# Mutational analysis of a minibinder against a nitronate monooxygenase

Target, nitronate monooxygenase from Parabacteroides goldsteinii (possibly a single domain): MAHVVSSSLFARKCEEAGVDVVVAEGFEAGGHNGREETTTFCLIPQVREAISIPLVAAGGVSSRASYNAAFALGAEGVQIGTRFALCLESSSHPAFTDYCCNLSECATKLLLRKLSPTRMAVNPFCEAVTEAENRGASAEELKELLGRSRSKRGIFEGDLQEGELEIGQIASMVRKPETAAQIIEDLVG

Starting minibinder, 67 residues: MKLRVVLEGNDKYIYIDDDHVIEIASGSTKKDFLKIAEELAKFYRLPLKKVEVDEDGNIEIIFEESN

Structure prediction before any mutation:
């Protein structure tokens, strides 16, 4: 059983508890993030030093260069979310995929820190959350704004206006939908 | 070439030549994962060698070139 962590402290606790594999996820990752805001580049060596059990790097891994870098930092495998979420075999709605394949480098934000930090692509919903947080919205006000099924609406139903478009910072490197085989060839071929 | 596909609960691993380990994040569905595995096997022209389901319901599929 694998367990996702965002700090070396929790990685050590996972090892002590008998977890089989640690996935250390840097905050470049799309979707829910740890509060520590540690980059993959820093987190992987920190966790490698702290534990002996197998280590998988997550967050920002998309190209052969970043794949190889993860191993150089001490990982024994990679977890890839963003690139596979945008692949041709994915159940993601084509509108979501096309939107994400056209994102610029600075087109995600880490928001909802009062609830659970979440990285999403900039869109009207993202801007509404940003404005609410700038006004000092409470956790309760943010829950109300978030409502239900925001990520499903965005990712799987293609609502680019009101949906929560969870995607990682590396999305700017994904220029078009690809087959899973193309992704694997790029990473290890 | 050998493609080993492992599904343990929601953990989705692809091993290439028992060397490269890639986990597809939990946001992808199990159906998406298995479709990806099928398409990889097709692309690399790898015949199915083994399907194993253990007592906990975990799945291992091996696609490998024939000698």
């Amino acid at each position: 059983m694998a367990h996702v962590v965002s700090s070396s402290l929790f990685a050590r606790k996972c090892e002590e508890a008998g977890v089989d594999v640690v996935v250390a996820e840097g905050f470049e990752a799309g979707g829910h993030n740890g509060r520590e805001e540690t980059t993959t580049f820093c987190l992987i060596p920190q966790v490698r030093e702290a534990i002996s059990i197998p280590l998988v790097a997550a967050g920002g891994v998309s190209s052969r260069a970043s794949y190889n870098a993860a191993f150089a930092l001490g990982a024994e495998g990679v977890q890839i979310g963003t690139r596979f979420a945008l692949c041709l075999e994915s159940s993601s709605h084509p509108a979501f995929t096309d939107y994400c394949c056209n994102l610029s480098e600075c087109a995600t934000k880490l928001l909802l820190r009062k609830l659970s930090p979440t990285r999403m692509a900039v869109n009207p919903f993202c801007e509404a959350v940003t404005e609410a947080e700038n006004r000092g919205a409470s956790a309760e006000e943010l829950k109300e704004l978030l409502g239900r099924s925001r990520s499903k609406r965005g990712i799987f139903e293609g609502d680019l206006q009101e949906g929560e478009l969870e995607i990682g910072q590396i999305a700017s490197m994904v220029r078009k939908p690809e087959t899973a085989a193309q992704i694997i060839e790029d990473l290890v071929g | 070439m050998k493609l080993r596909v492992v599904l343990e609960g929601n953990d989705k691993y692809i091993y290439i030549d028992d060397d490269h380990v890639i986990e597809i994040a939990s946001g992808s569905t199990k159906k998406d994962f298995l479709k990806i595995a099928e398409e990889l096997a097709k692309f690399y022209r790898l015949p199915l060698k083994k399907v194993e389901v253990d007592e906990d319901g975990n799945i291992e599929i091996i696609f490998e070139e024939s000698n």

The site combined a target strand (G77 to I80), helical residues including Y67, F84, A180, A181, I184 and E185, and a loop carrying E89, S90 and S91. The starting binder paired its third strand with target V78 and I80 through backbone hydrogen bonds, while its first helix lay against the loop and the helix bearing A180 to E185.

All structures and outcomes described here came from computation, not experiment. Each step mutated the working design, the best binder so far, and was compared with it.

## 1. D11S/F43L

D11S/F43L raised predicted affinity and became the working design. Binder position 11, in the second strand, went from grazing target M1 and A2 to having no stable contact. In the helix, the smaller L43 stayed against target E185 but lost A181. Elsewhere, binder H20 moved from target Y67 and V188 to F71, I16 reached V188, and V21 added a backbone hydrogen bond to target E76. Longer strand pairing may have helped, but neither mutation could be credited alone.

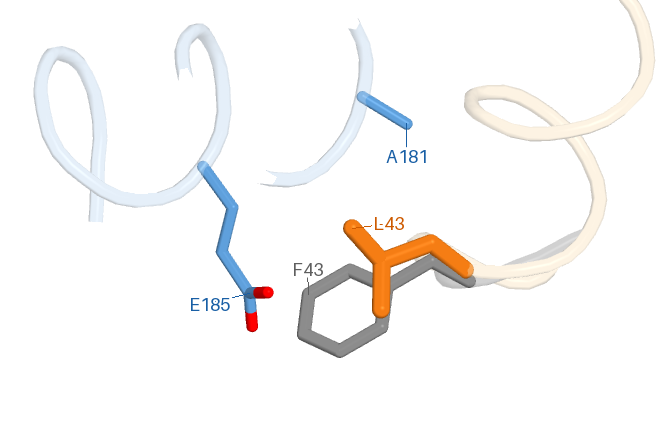
F43L beside target A181 and E185, with the old binder laid onto the new pose; the old side chain is gray, the new one orange and target residues blue. These views use one predicted model apiece and draw its polar contacts as dashes; the text goes by what most predictions agree on, which may be fewer bonds.

## 2. E23F/A25S

With E23F/A25S, predicted affinity fell sharply. In the binder's pairing strand, F23 gave up glutamate's hydrogen bond to target Q79 and gained contact with target V23 and V56. S25, in the following loop, kept alanine's contacts with Q79 and I80. The new backbone bond to target E76 disappeared, suggesting that the ring or the polar serine disturbed the strand's fit. The pair was discarded.

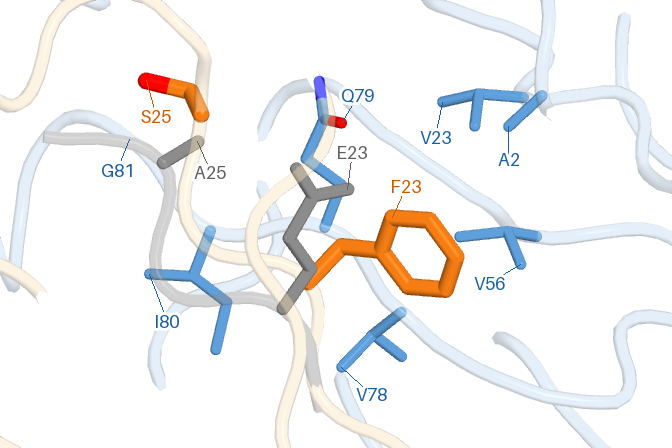
E23F and A25S near target V23, V56, V78, Q79 and I80.

## 3. S26T/E39Y

A large fall in predicted affinity followed S26T/E39Y, which was also dropped. Binder loop residue 26 traded packing on target F84 for packing on A85 and hydrogen bonds to the G81 and A85 backbone. In the helix, Y39 removed a negative charge near target E89 and touched A181, while binder I36 shifted from E89 to A181. These plausible-looking exchanges did not explain the loss.

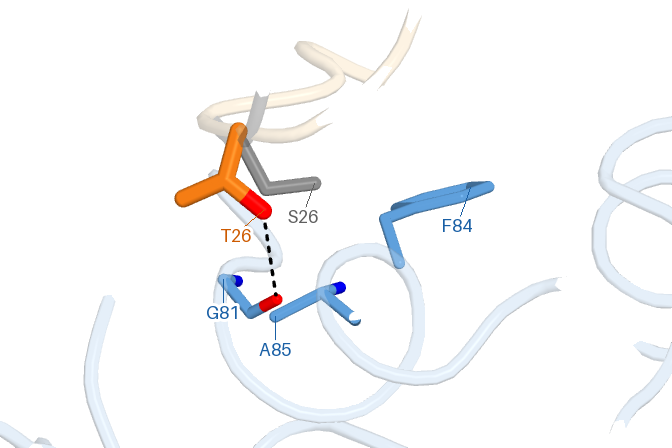
S26T beside target G81, F84 and A85.

## 4. I14Q

I14Q alone lowered predicted affinity steeply and was not kept. Binder I14, in the second strand, had only brushed target I184, yet the glutamine variant could not be placed reliably on the target. The isoleucine may have supported the hydrophobic packing behind the binding face, a role poorly suited to a polar amide.

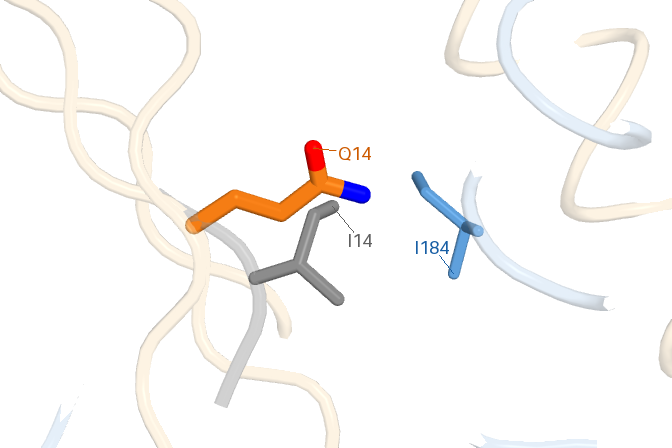
I14Q near target I184.

## 5. E23I

Predicted affinity was essentially unchanged by E23I, so the working design stood. Binder I23 retained the backbone bonds to target V78 and I80 and packed against V56 and Q79, while I22 gained target L187. The glutamate's hydrogen bond to Q79 thus appeared replaceable, and its loss alone was unlikely to explain step 2.

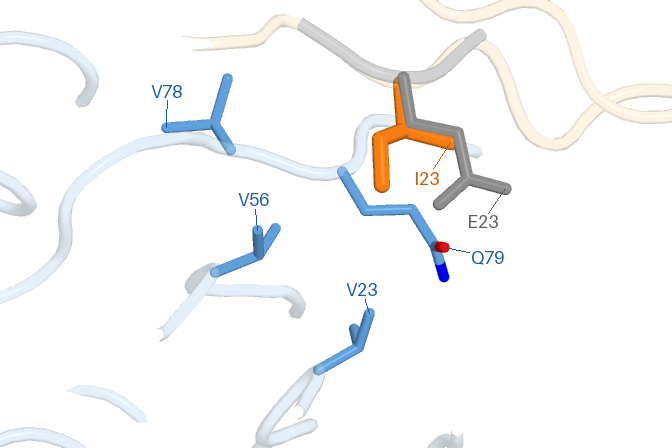
E23I among target V23, V56, V78 and Q79.

## 6. I14V/I22L/A25P/L43I

I14V/I22L/A25P/L43I caused predicted affinity to fall substantially and was rejected. No dependable binding arrangement emerged. Previously, binder I14 had grazed target I184, I22 had nestled against Y67, V78 and F84, A25 had formed a backbone bond with I80, and L43 had touched E185. Proline lacks an amide hydrogen and could have disrupted the pairing, although the three aliphatic swaps could also have spoiled the packing.

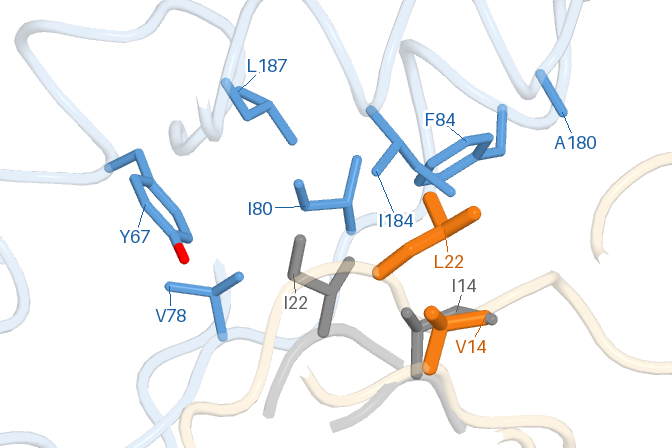
I22L and I14V, with the variant laid onto the earlier design's pose, near target Y67, V78, F84, I184 and L187.

## 7. S28M

Predicted affinity rose markedly with S28M, which was carried forward. Serine in this binder loop had scarcely reached target E89 and S91. Methionine packed against E89 and made a backbone hydrogen bond to S91, and binder D32 also settled against E89. The long, flexible side chain probably filled space beside the target loop that serine had left open.

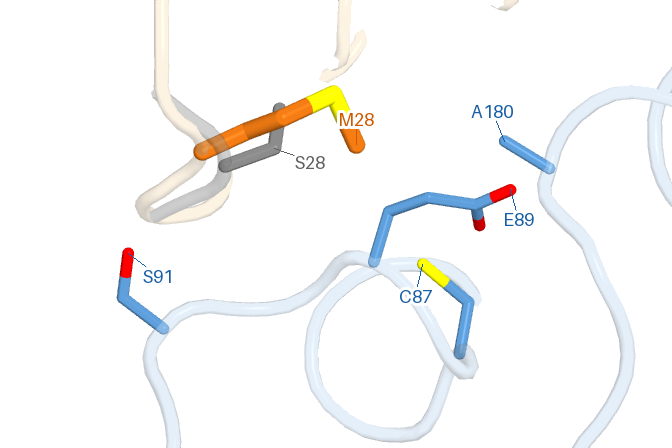
S28M near target C87, E89, S91 and A180.

## 8. D19S/E23R/G27L/Y44F

The combination D19S/E23R/G27L/Y44F lowered predicted affinity and was set aside. In the binder's third strand, S19 remained marginal to target E76, and R23 reproduced glutamate's contacts. Loop residue L27 kept its backbone bond with target S91 and added packing on S91 and F156, but neighboring M28 lost both its contacts. Helix residue F44 touched target E185 and, lacking a hydroxyl, lost the bond to the G189 backbone. Either loss might have accounted for the decline.

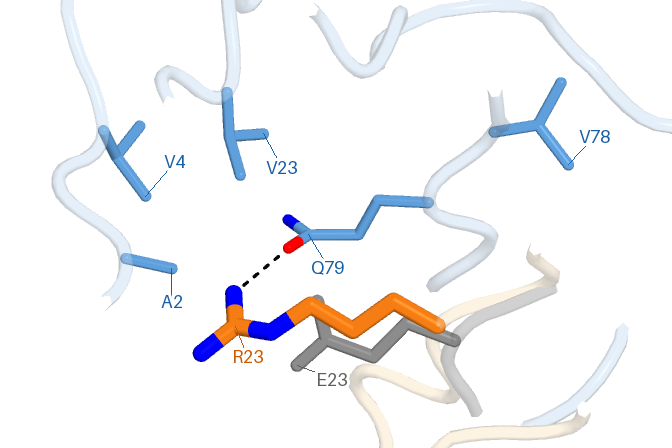
E23R near target V4, V23, V78 and Q79.

## 9. V5F/V6I/H20R/L43H

V5F/V6I/H20R/L43H gave a rise in predicted affinity and became the working design. Binder positions 5 and 6, in the first strand, had no persistent target contact before or after. R20 kept histidine's packing on target F71, added Y67 and hydrogen-bonded to N68; H43 lay against E185 as leucine had. Binder I22 gained target I184, I36 gained A181 and S26 bonded to S90, although S26 and M28 lost hydrogen bonds to F84 and S91, respectively. Arginine's reach and polar tip offered a plausible explanation, but its effect was not isolated.

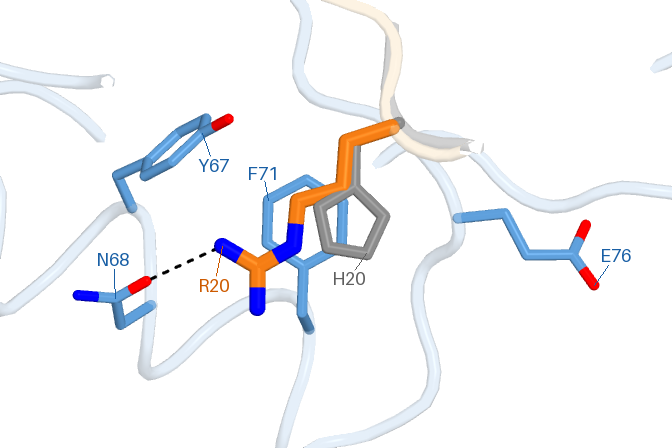
H20R beside target Y67, N68, F71 and E76.

## 10. I14L/V21N/E23Q/L40V

Under I14L/V21N/E23Q/L40V, predicted affinity fell far below that of the working design, which was retained. Binder L14 still met target I184, and Q23 preserved glutamate's contacts. However, N21 lost the backbone bond to target E76, the shorter V40 in the helix no longer reached E185, and I22 lost I184. Shorter strand pairing and thinner hydrophobic packing were both possible causes.

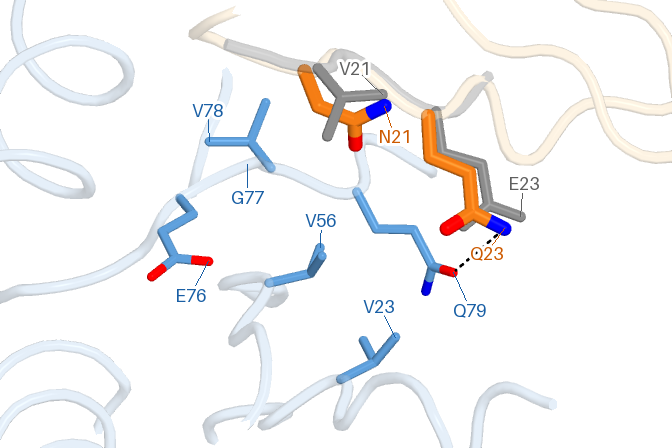
E23Q and V21N along target E76, G77, V78 and Q79.

## 11. H43K

H43K left predicted affinity about level and was not adopted. The binder's lysine kept the packing against target E185 and added a salt bridge, while S26 switched its hydrogen bond from target S90 to the F84 backbone. The charge pair may have been too exposed to water to add much.

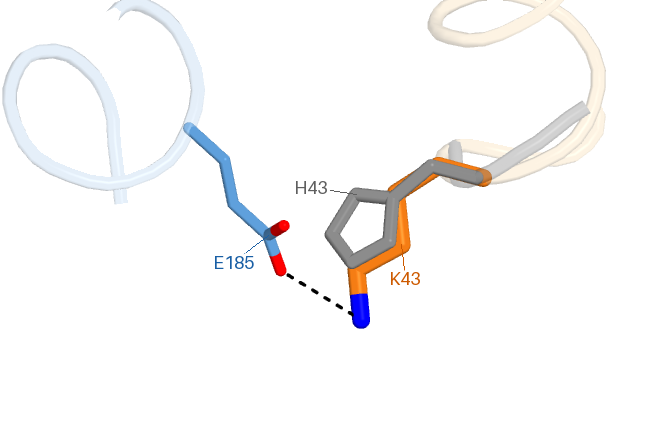
H43K beside target E185.

## 12. R20M/I24V/I36S/L40T

R20M/I24V/I36S/L40T brought a steep fall in predicted affinity and was discarded. Binder M20 lost target N68 and F71, lying instead against R64, Y67 and L187, while V24 retained F84. In the helix, S36 lost A181 and only skimmed E89 and A180, and T40 lost E185. Binder V21 also lost its bond to E76, and I22 left Y67 and F84. Small polar side chains probably covered the target's nonpolar helical surface poorly, though the mutations were not separated.

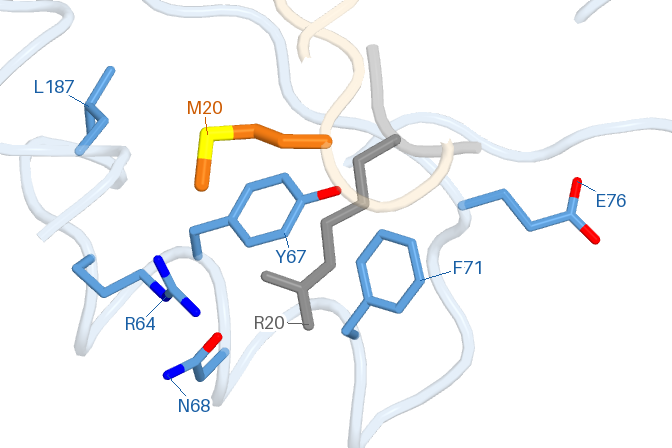
R20M among target R64, Y67, N68, F71 and L187.

## 13. V21T

Predicted affinity held steady with V21T, and valine was retained. Binder T21 made the same backbone bonds with target E76 and V78. Both residues are small, beta-branched and comfortable in strands, so shape may have mattered more here than polarity.

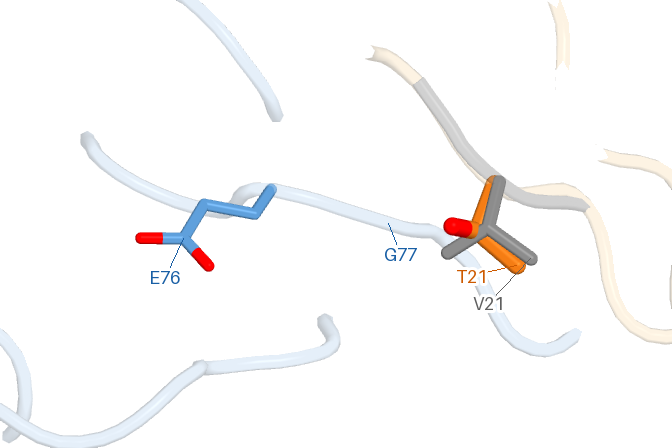
V21T beside target E76 and G77.

## 14. R20F/V21F

R20F/V21F lowered predicted affinity greatly and was rejected. Binder F20 exchanged target N68 and F71 for L187 and V188, keeping Y67. F21 packed on target V56 and G77 but lost both backbone bonds. The binder shifted, pulling I14 off target I184 and I22 off Y67 and F84. The two rings apparently gained local contacts at the expense of the overall fit.

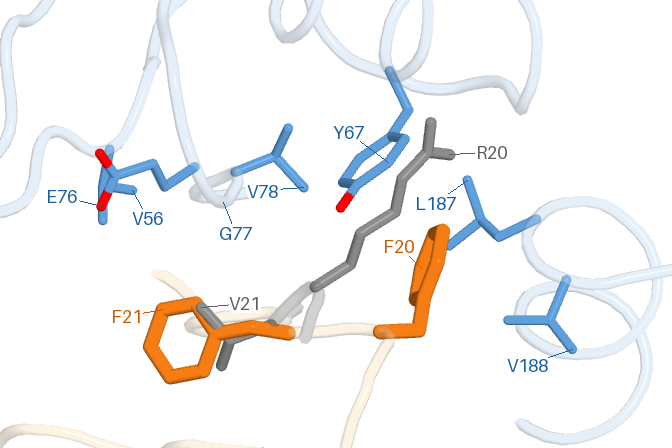
V21F and R20F near target V56, Y67, G77, L187 and V188.

## 15. E39T

E39T made no appreciable difference to predicted affinity and was not carried forward. Threonine removed the binder helix's negative charge near target E89 and packed on A181. The apparent repulsion therefore seemed to cost little, and the fall in step 3 more likely reflected tyrosine's bulk or S26T.

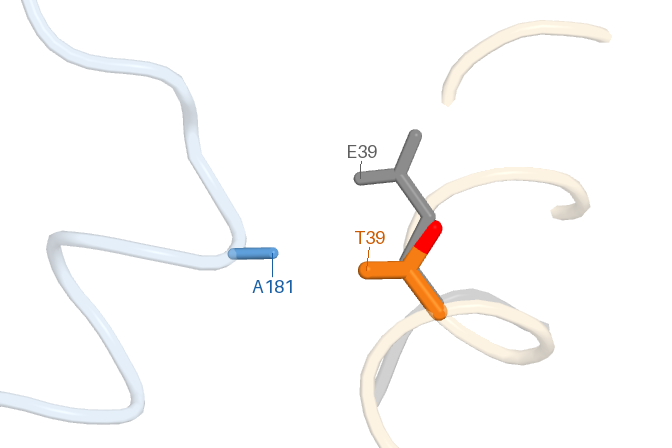
E39T beside target A181.

## Final design and preferences of the site

The best design was that of step 9, carrying V5F/V6I/D11S/H20R/S28M/F43H relative to the start. Its predicted affinity was far higher than the starting binder's, and its interface was modelled with confidence.

Final sequence: MKLRFILEGNSKYIYIDDDRVIEIASGMTKKDFLKIAEELAKHYRLPLKKVEVDEDGNIEIIFEESN

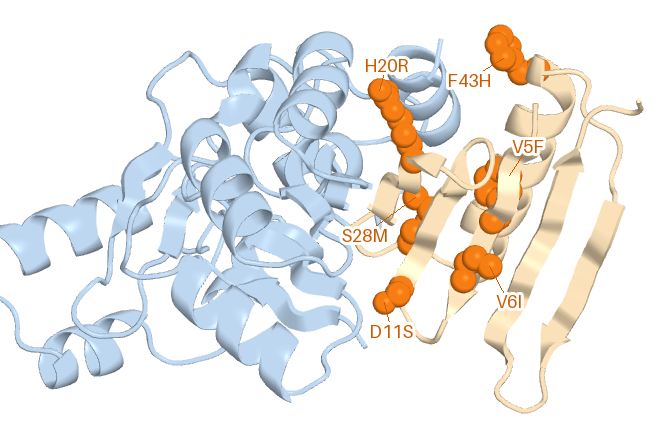
The final complex, with the target pale blue, the binder pale orange and side chains that differ from the start as orange spheres.

The predictions favored a binder whose backbone paired with target E76, V78 and I80 through positions 21, 23 and 25, and with S91 through G27. Position 21 accepted valine or threonine, and position 23 glutamate or isoleucine. The best design covered the nonpolar surface beside this strand with aliphatic residues: I14 and I16 on target I184 and V188, I22 and I24 on F84, and I36 and L40 around A181. Methionine at binder position 28, against target E89, gave the clearest single gain. Arginine at 20, reaching target Y67, N68 and F71, was favored only as part of a group.

The predictions argued against glutamine at binder position 14. With less certainty, since the mutations came in combinations, they also disfavored aromatic rings at 20, 21 and 23, proline at 25, bulk at 27, loss of the Y44 hydroxyl, and smaller residues at 36 and 40. Adding a salt bridge to target E185 or removing a like charge near E89 brought no clear predicted benefit.